# Designing a nanobody against a cysteine desulfurase

The target is a cysteine desulfurase from Lactobacillaceae, or possibly one domain of it.

Target sequence: MEKNQAQVLGDNDIYEINPDVKKYSLLDAGFVEGRNDHFKLQRPISGTSPYDARYLLKITISEGFSHLKMAITDKSGLHNLNIYKGKDTKSEIDDYKFMMNFLQEKNIVIKK

Starting nanobody: DVQLVESGGGLVQPGGSLRLSCVASGFIFALDSFGWVRQAPGKGLEWVSDISLSGRTEYADSVKGRFAISRDNAKNTLYLQMNRLKPEDTAVYYCARHSYELVGGEWVQLTIAGQGTQVTVSS

Structure prediction before any mutation:
Amino acid sequence: MEKNQAQVLGDNDIYEINPDVKKYSLLDAGFVEGRNDHFKLQRPISGTSPYDARYLLKITISEGFSHLKMAITDKSGLHNLNIYKGKDTKSEIDDYKFMMNFLQEKNIVIKK
Amino acid sequence: DVQLVESGGGLVQPGGSLRLSCVASGFIFALDSFGWVRQAPGKGLEWVSDISLSGRTEYADSVKGRFAISRDNAKNTLYLQMNRLKPEDTAVYYCARHSYELVGGEWVQLTIAGQGTQVTVSS
């Protein structure tokens, strides 16, 4: 898989950094700028209960907008999970896809 | 600053309708879930409805079929359409933003609400 591409566990969709991505678009979408041009997005995936999010979406864009990392993890952020294998996760999958569509609309990523 | 401003309340007769609005600012509206809660005189908070970022809705049994929650991401606005209102719907209605913040190394769910709008259903 190319360095500018990423895929979360169980998802058939592959995402790529939009070649026209701009820093202001990342910030407007909720990415936080770290050192050395690292931009991180971390958002809970609420699913059916806004009071009990089981998953966290993590996205990192780095190396001058050339490196994309993506993962869906547990609440701690430490363990990659497959939401397509989780119990009753249809709502979480829907929310994840909505977040990725939002990032596409902001010209941050392209679905391959 | 995060702000939620409710409006659209008022006095209506039983069987009437109202549409509540909640205008949001200071955060990315499209990526959050929202809801409505209400507080009747002398009572605690009662959950009314939620809407997810993808548009999935849930309702308390007491309002199911009568109320409709919706959102307009382009206008940063949450709505509650209330039909066939009853005296027991009398309350201050609050919109609420459901978000998570990292506190002490753990994600903690944080719900922020506005100032509320009064709905009074009385003949």

The target's site includes a helical face bearing Asp95, Phe98, Met99 and Phe102, a strand with Arg43 and Pro44, and a loop containing Pro50 and Tyr51. All structures and binding outcomes here are computed predictions, not measurements. Numbering runs sequentially along each chain rather than following an antibody scheme, and every change is to the binder.

## The helical face and the loop

Problem: What does Leu53→Thr/Tyr100→Trp do to affinity?

Solution: It lowers predicted affinity. Originally, binder Leu53 lies against target Asp95, Phe98 and Met99, while binder Tyr100 hydrogen-bonds to the loop's backbone. The variant cannot be placed reliably, so its contacts offer no explanation. The starting nanobody remains the working design.

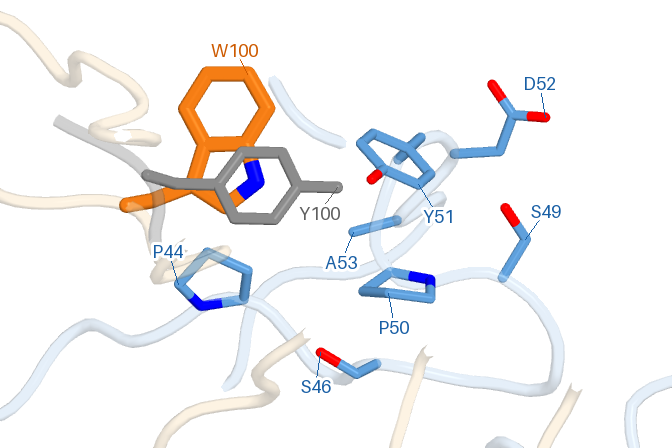
Tyr100→Trp, with the old side chain gray, the new one orange, and target residues including Pro44 and Tyr51 blue. Dashes in these pictures mark polar contacts in a single prediction; a bond that most other predictions lack is treated as absent in the text.

Problem: Is Ile28→Val/Tyr100→Trp/Leu110→Gly a stronger or weaker binder than the working design?

Solution: Stronger, by prediction, and it becomes the working design. Binder residue 28 shifts from target Ala29 to Phe102. The tryptophan trades tyrosine's backbone bonds for a hydrogen bond to target Ser46 and added packing against Tyr51 and Asp52. Binder residue 110 has no stable contact either way. No single change earns the credit, but tolerance of tryptophan here casts suspicion on the earlier Leu53→Thr.

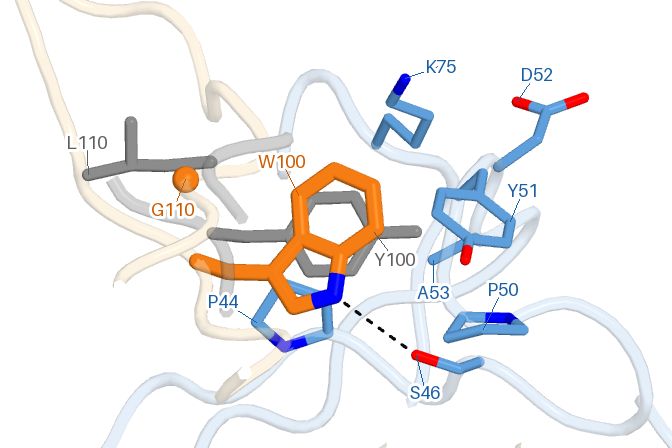
Tyr100→Trp/Leu110→Gly with target Pro44, Ser46, Tyr51 and Asp52.

Problem: Does Ala30→Lys/Asp50→Tyr/Arg56→Lys retain, exceed or fall short of the working design's binding?

Solution: It is predicted to fall short. The lysines form salt bridges to target Glu105 and Asp94, and the tyrosine lies along the loop. However, binder Arg56's bonds to target Gly47, Ser91 and Asp95 disappear, as does binder Asp50's bond to target Tyr51. That polar network may be worth more than its replacement.

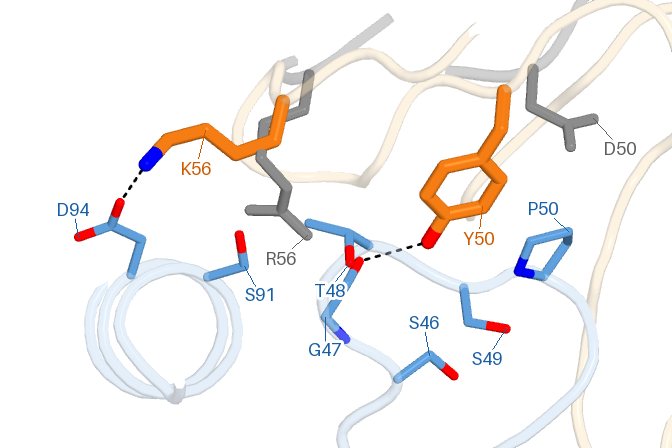
Asp50→Tyr/Arg56→Lys with target Gly47, Pro50, Ser91 and Asp94.

Problem: What is the expected outcome of Trp100→Leu?

Solution: Improved binding is expected, and the change is kept. Leucine still touches target Pro44, Tyr51 and Asp52, giving up Ser46 and Ala53. Binder Trp107 leaves target Gln42 and Leu56 to bond with Ala53's backbone, and binder Leu102 reaches target Lys75. The smaller hydrophobic side chain may let its neighbours settle better.

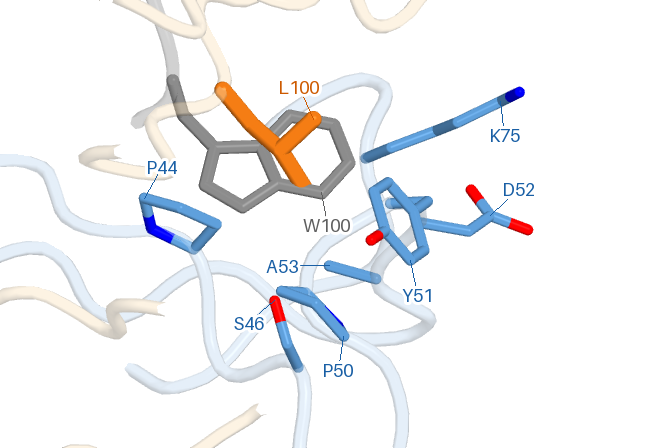
Trp100→Leu with target Pro44, Tyr51, Asp52 and Ala53.

Problem: Is Leu100→Phe/Leu102→Phe a good or bad idea for binding?

Solution: A bad idea; predicted binding drops. Binder Phe100 adds contact with target Ala53, whose backbone bond to binder Trp107 is lost. The other phenylalanine loses leucine's contact with target Lys75. Either ring could be responsible.

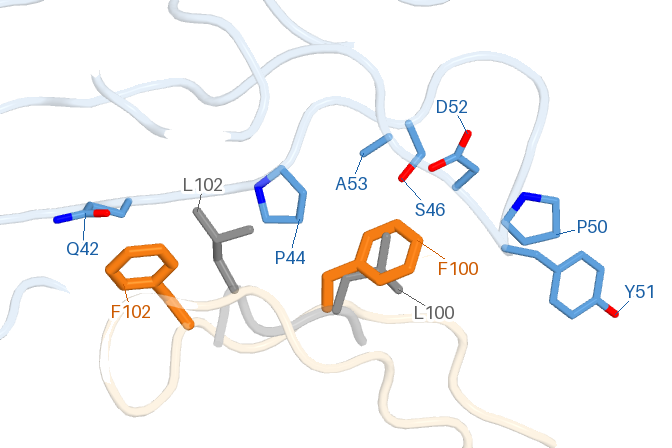
Leu100→Phe/Leu102→Phe with target Pro44, Tyr51 and Ala53.

Problem: How does Ser33→Asn/Leu53→Lys affect affinity?

Solution: Computed affinity falls. Binder residue 33 has little contact before or after. The lysine forms a salt bridge with target Asp95, but leaves Met99 and sits near positively charged Arg43. Binder Ser54 also loses its helix contacts. Repulsion and lost packing plausibly outweigh the new charge pair.

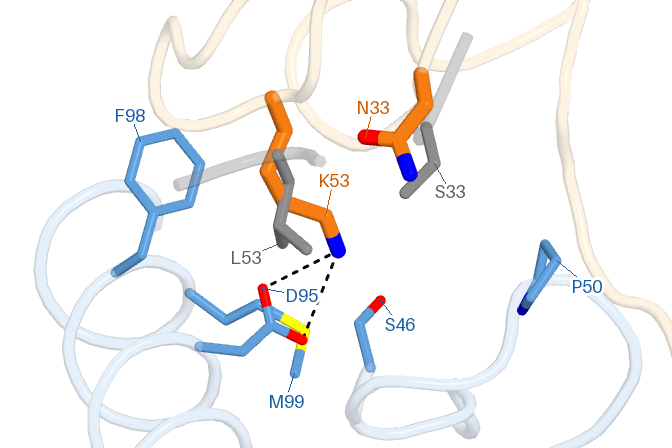
Ser33→Asn/Leu53→Lys with target Pro50, Asp95, Phe98 and Met99.

## Along the nanobody's third binding loop

Problem: Which better describes Leu102→Tyr/Gly105→Gln, stronger or weaker?

Solution: Weaker, as modelled. The tyrosine meets target Ser76 instead of Lys75, and the glutamine finds no lasting partner. Binder Trp107 exchanges target Ala53 for Leu56, losing a backbone bond that may matter.

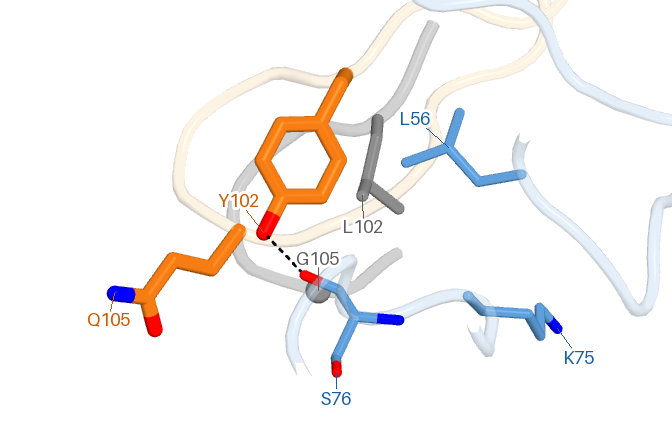
Leu102→Tyr/Gly105→Gln with target Leu56, Lys75 and Ser76.

Problem: Determine whether Trp107→Tyr matches, exceeds or falls short of the working design.

Solution: Its predicted binding falls short. Tryptophan spans target Pro44, Ala53 and Lys75 and bonds to Ala53's backbone. Tyrosine retains only target Lys75, which binder Leu102 no longer touches. The larger indole ring seems better able to bridge this surface.

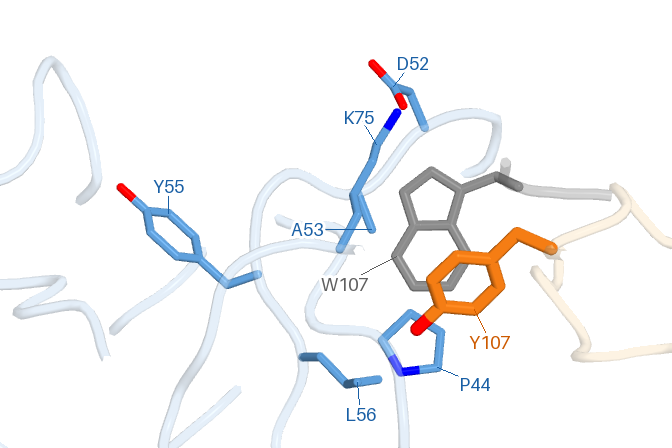
Trp107→Tyr with target Pro44, Ala53 and Lys75.

Problem: What should be expected from Val28→Pro/Leu100→Trp?

Solution: Greatly diminished binding is predicted. Proline keeps valine's contact with target Ala29 but loses Phe102. Tryptophan regains target Ser46 and Ala53 while undoing the earlier gains of binder Leu102 and Trp107. This reverses a favorable change, and proline probably adds to the cost.

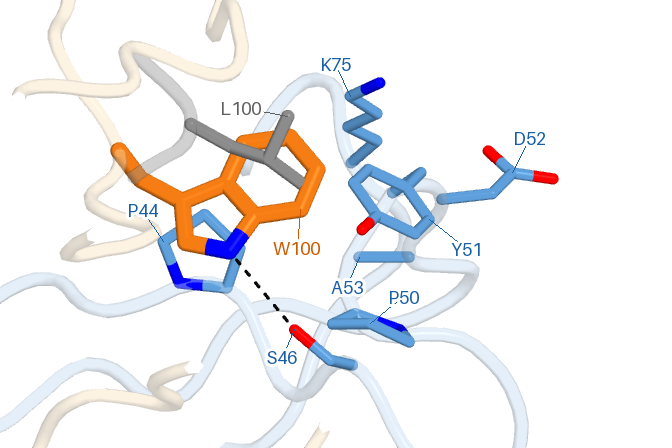
Leu100→Trp with target Pro44, Ser46, Ala53 and Lys75.

Problem: Does Leu102→Glu help or hurt?

Solution: It hurts predicted binding. Leucine rests against target Lys75, whereas glutamate only grazes Lys75 and Ser76, forming no salt bridge. Lysine has a long hydrocarbon stem, so nonpolar packing may serve better here than an opposite charge.

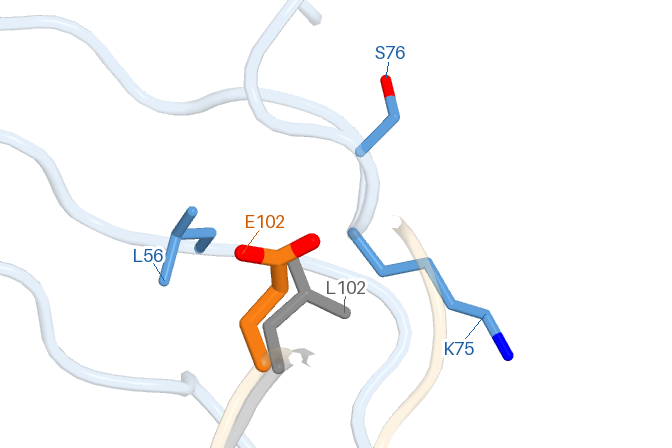
Leu102→Glu with target Leu56, Lys75 and Ser76.

## The helix and the surface around target Tyr51

Problem: State what Ser54→Tyr does to affinity.

Solution: It sharply lowers predicted affinity. Serine's hydrogen bond to target Asp95 is lost. Tyrosine bonds to target Pro44's backbone and covers Asp95, Phe98 and Met99, all of which binder Leu53 loses. The bulky ring appears to evict its neighbour.

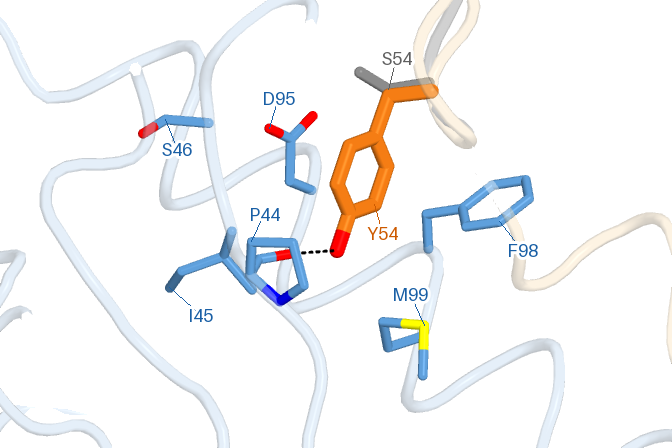
Ser54→Tyr with target Pro44, Asp95, Phe98 and Met99, the old binder overlaid on the new pose.

Problem: Is the Leu53→His/Gln109→Tyr design stronger or weaker?

Solution: It is predicted to be much weaker. Histidine bonds to target Asp95 in place of binder Ser54 and lacks leucine's contact with target Met99. Tyrosine extends from target Tyr51 onto Pro50, while binder His98 loses both. Each newcomer may be competing with an existing contact.

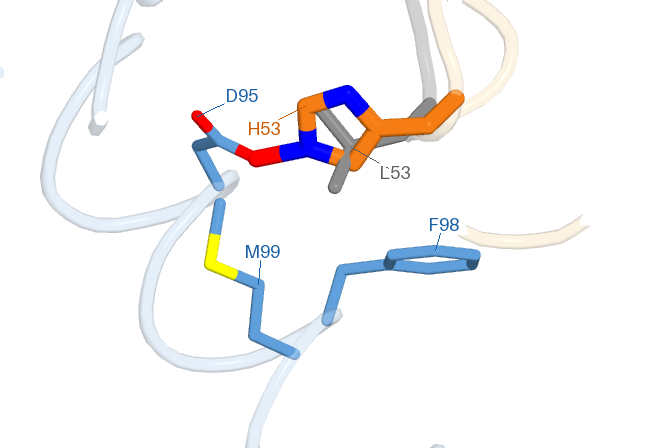
Leu53→His with target Asp95, Phe98 and Met99.

Problem: Does Ala30→Met/Leu53→Ile/His98→Trp match, surpass or trail the working design?

Solution: It trails far behind in computed binding. Isoleucine keeps leucine's partners and methionine adds target Phe98, but tryptophan loses target Tyr51. Binder Val28 and Leu31 also lose target Ala29 and Met99, respectively. Added bulk may disturb the fit, though no change is isolated.

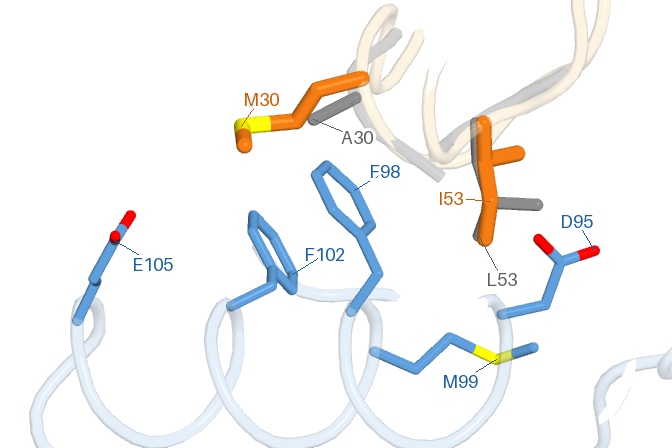
Ala30→Met/Leu53→Ile with target Asp95, Phe98, Met99 and Phe102.

Problem: What is the likely result of Asp32→Asn/His98→Leu?

Solution: Predicted binding is about unchanged, and the working design stays. Asparagine merely brushes target Arg43, where aspartate makes a salt bridge. Leucine keeps target Pro50 but loses Tyr51. The contacts do not explain why these losses cost so little.

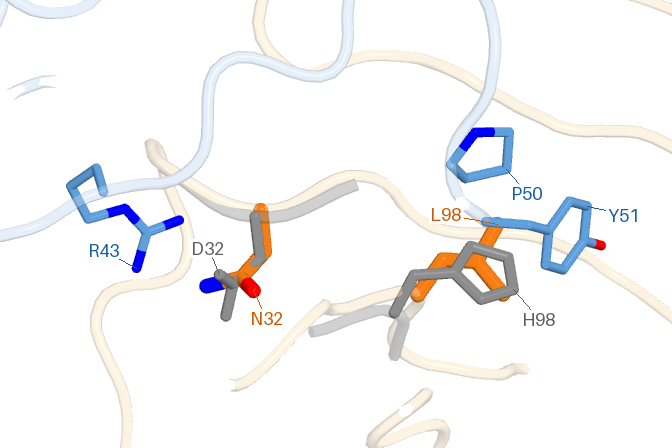
Asp32→Asn/His98→Leu with target Arg43, Pro50 and Tyr51.

Problem: Is Val28→Lys/Ala30→Ile/Leu102→Asp good or bad for binding?

Solution: Bad; predicted binding drops steeply. The replaced residues together cover target Ala29, Phe102 and Lys75. Introducing charges at nonpolar contacts could be costly, but the variant has no dependable pose to confirm this.

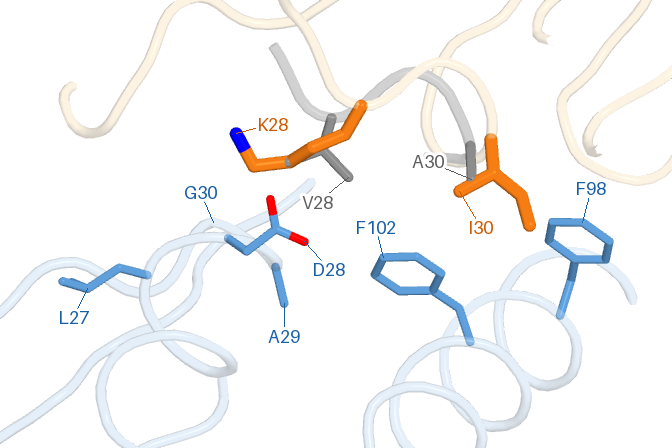
Val28→Lys/Ala30→Ile with target Ala29, Phe98 and Phe102.

Problem: What does Phe34→Leu/Gln109→Val do to affinity?

Solution: It raises predicted affinity, and both changes are kept. Valine preserves glutamine's contact with target Tyr51, and binder Leu31 gains target Phe98. Binder residue 34 has no persistent target contact in either form. A compact nonpolar partner may suit the tyrosine ring, or the leucine may help indirectly.

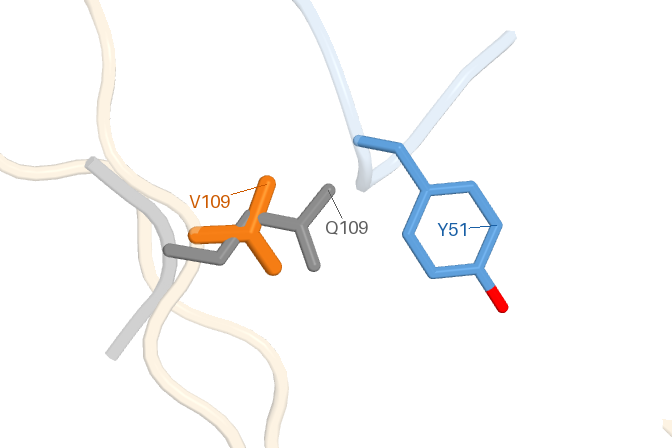
Gln109→Val with target Tyr51.

Problem: Does Leu100→Asn give a stronger or weaker binder?

Solution: A weaker one, by prediction, so leucine stays. Asparagine bonds to target Gln42's backbone and touches Arg43 and Pro44, but abandons Tyr51 and Asp52. New contacts elsewhere, with target Pro50 and Lys75, apparently fail to compensate.

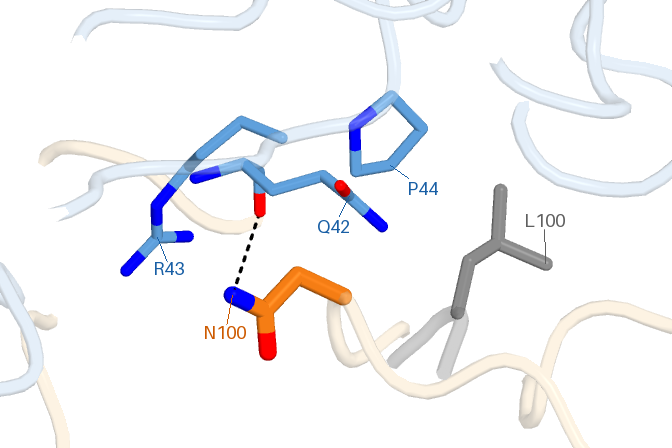
Leu100→Asn with target Gln42, Arg43 and Pro44, the old binder overlaid on the new pose.

## The whole interface

The best design carries Ile28→Val/Phe34→Leu/Tyr100→Leu/Gln109→Val/Leu110→Gly. It is predicted to bind far better than the start, with moderate confidence in its modelled interface.

Final sequence: DVQLVESGGGLVQPGGSLRLSCVASGFVFALDSLGWVRQAPGKGLEWVSDISLSGRTEYADSVKGRFAISRDNAKNTLYLQMNRLKPEDTAVYYCARHSLELVGGEWVVGTIAGQGTQVTVSS

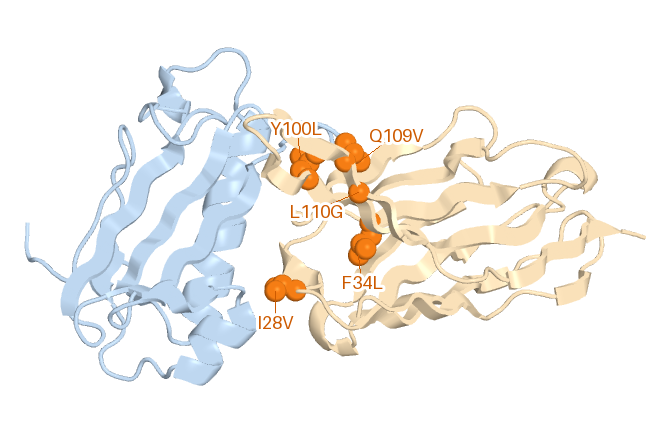
The final complex, with the target pale blue, the binder pale orange and side chains that differ from the start as orange spheres.

On the helical face, the predictions favor modest nonpolar side chains: binder Val28, Ala30, Leu31 and Leu53 together cover target Phe98, Met99 and Phe102. Beside them, the binder's small Ser54 and positive Arg56 engage target Asp95.

Along the strand and loops, they favor leucine at binder position 100 over tryptophan or asparagine, with binder Trp107 spanning target Pro44, Ala53 and Lys75. Leucine is preferred to glutamate at binder position 102, although the final model engages target Lys75 through binder Trp107 and a salt bridge from binder Glu106. Binder Asp50, His98 and Val109 surround target Tyr51, though their individual contributions are untested.

The predictions disfavor bulk that displaces a well-placed neighbour, and charges or hydrogen bonds gained at the expense of nonpolar packing.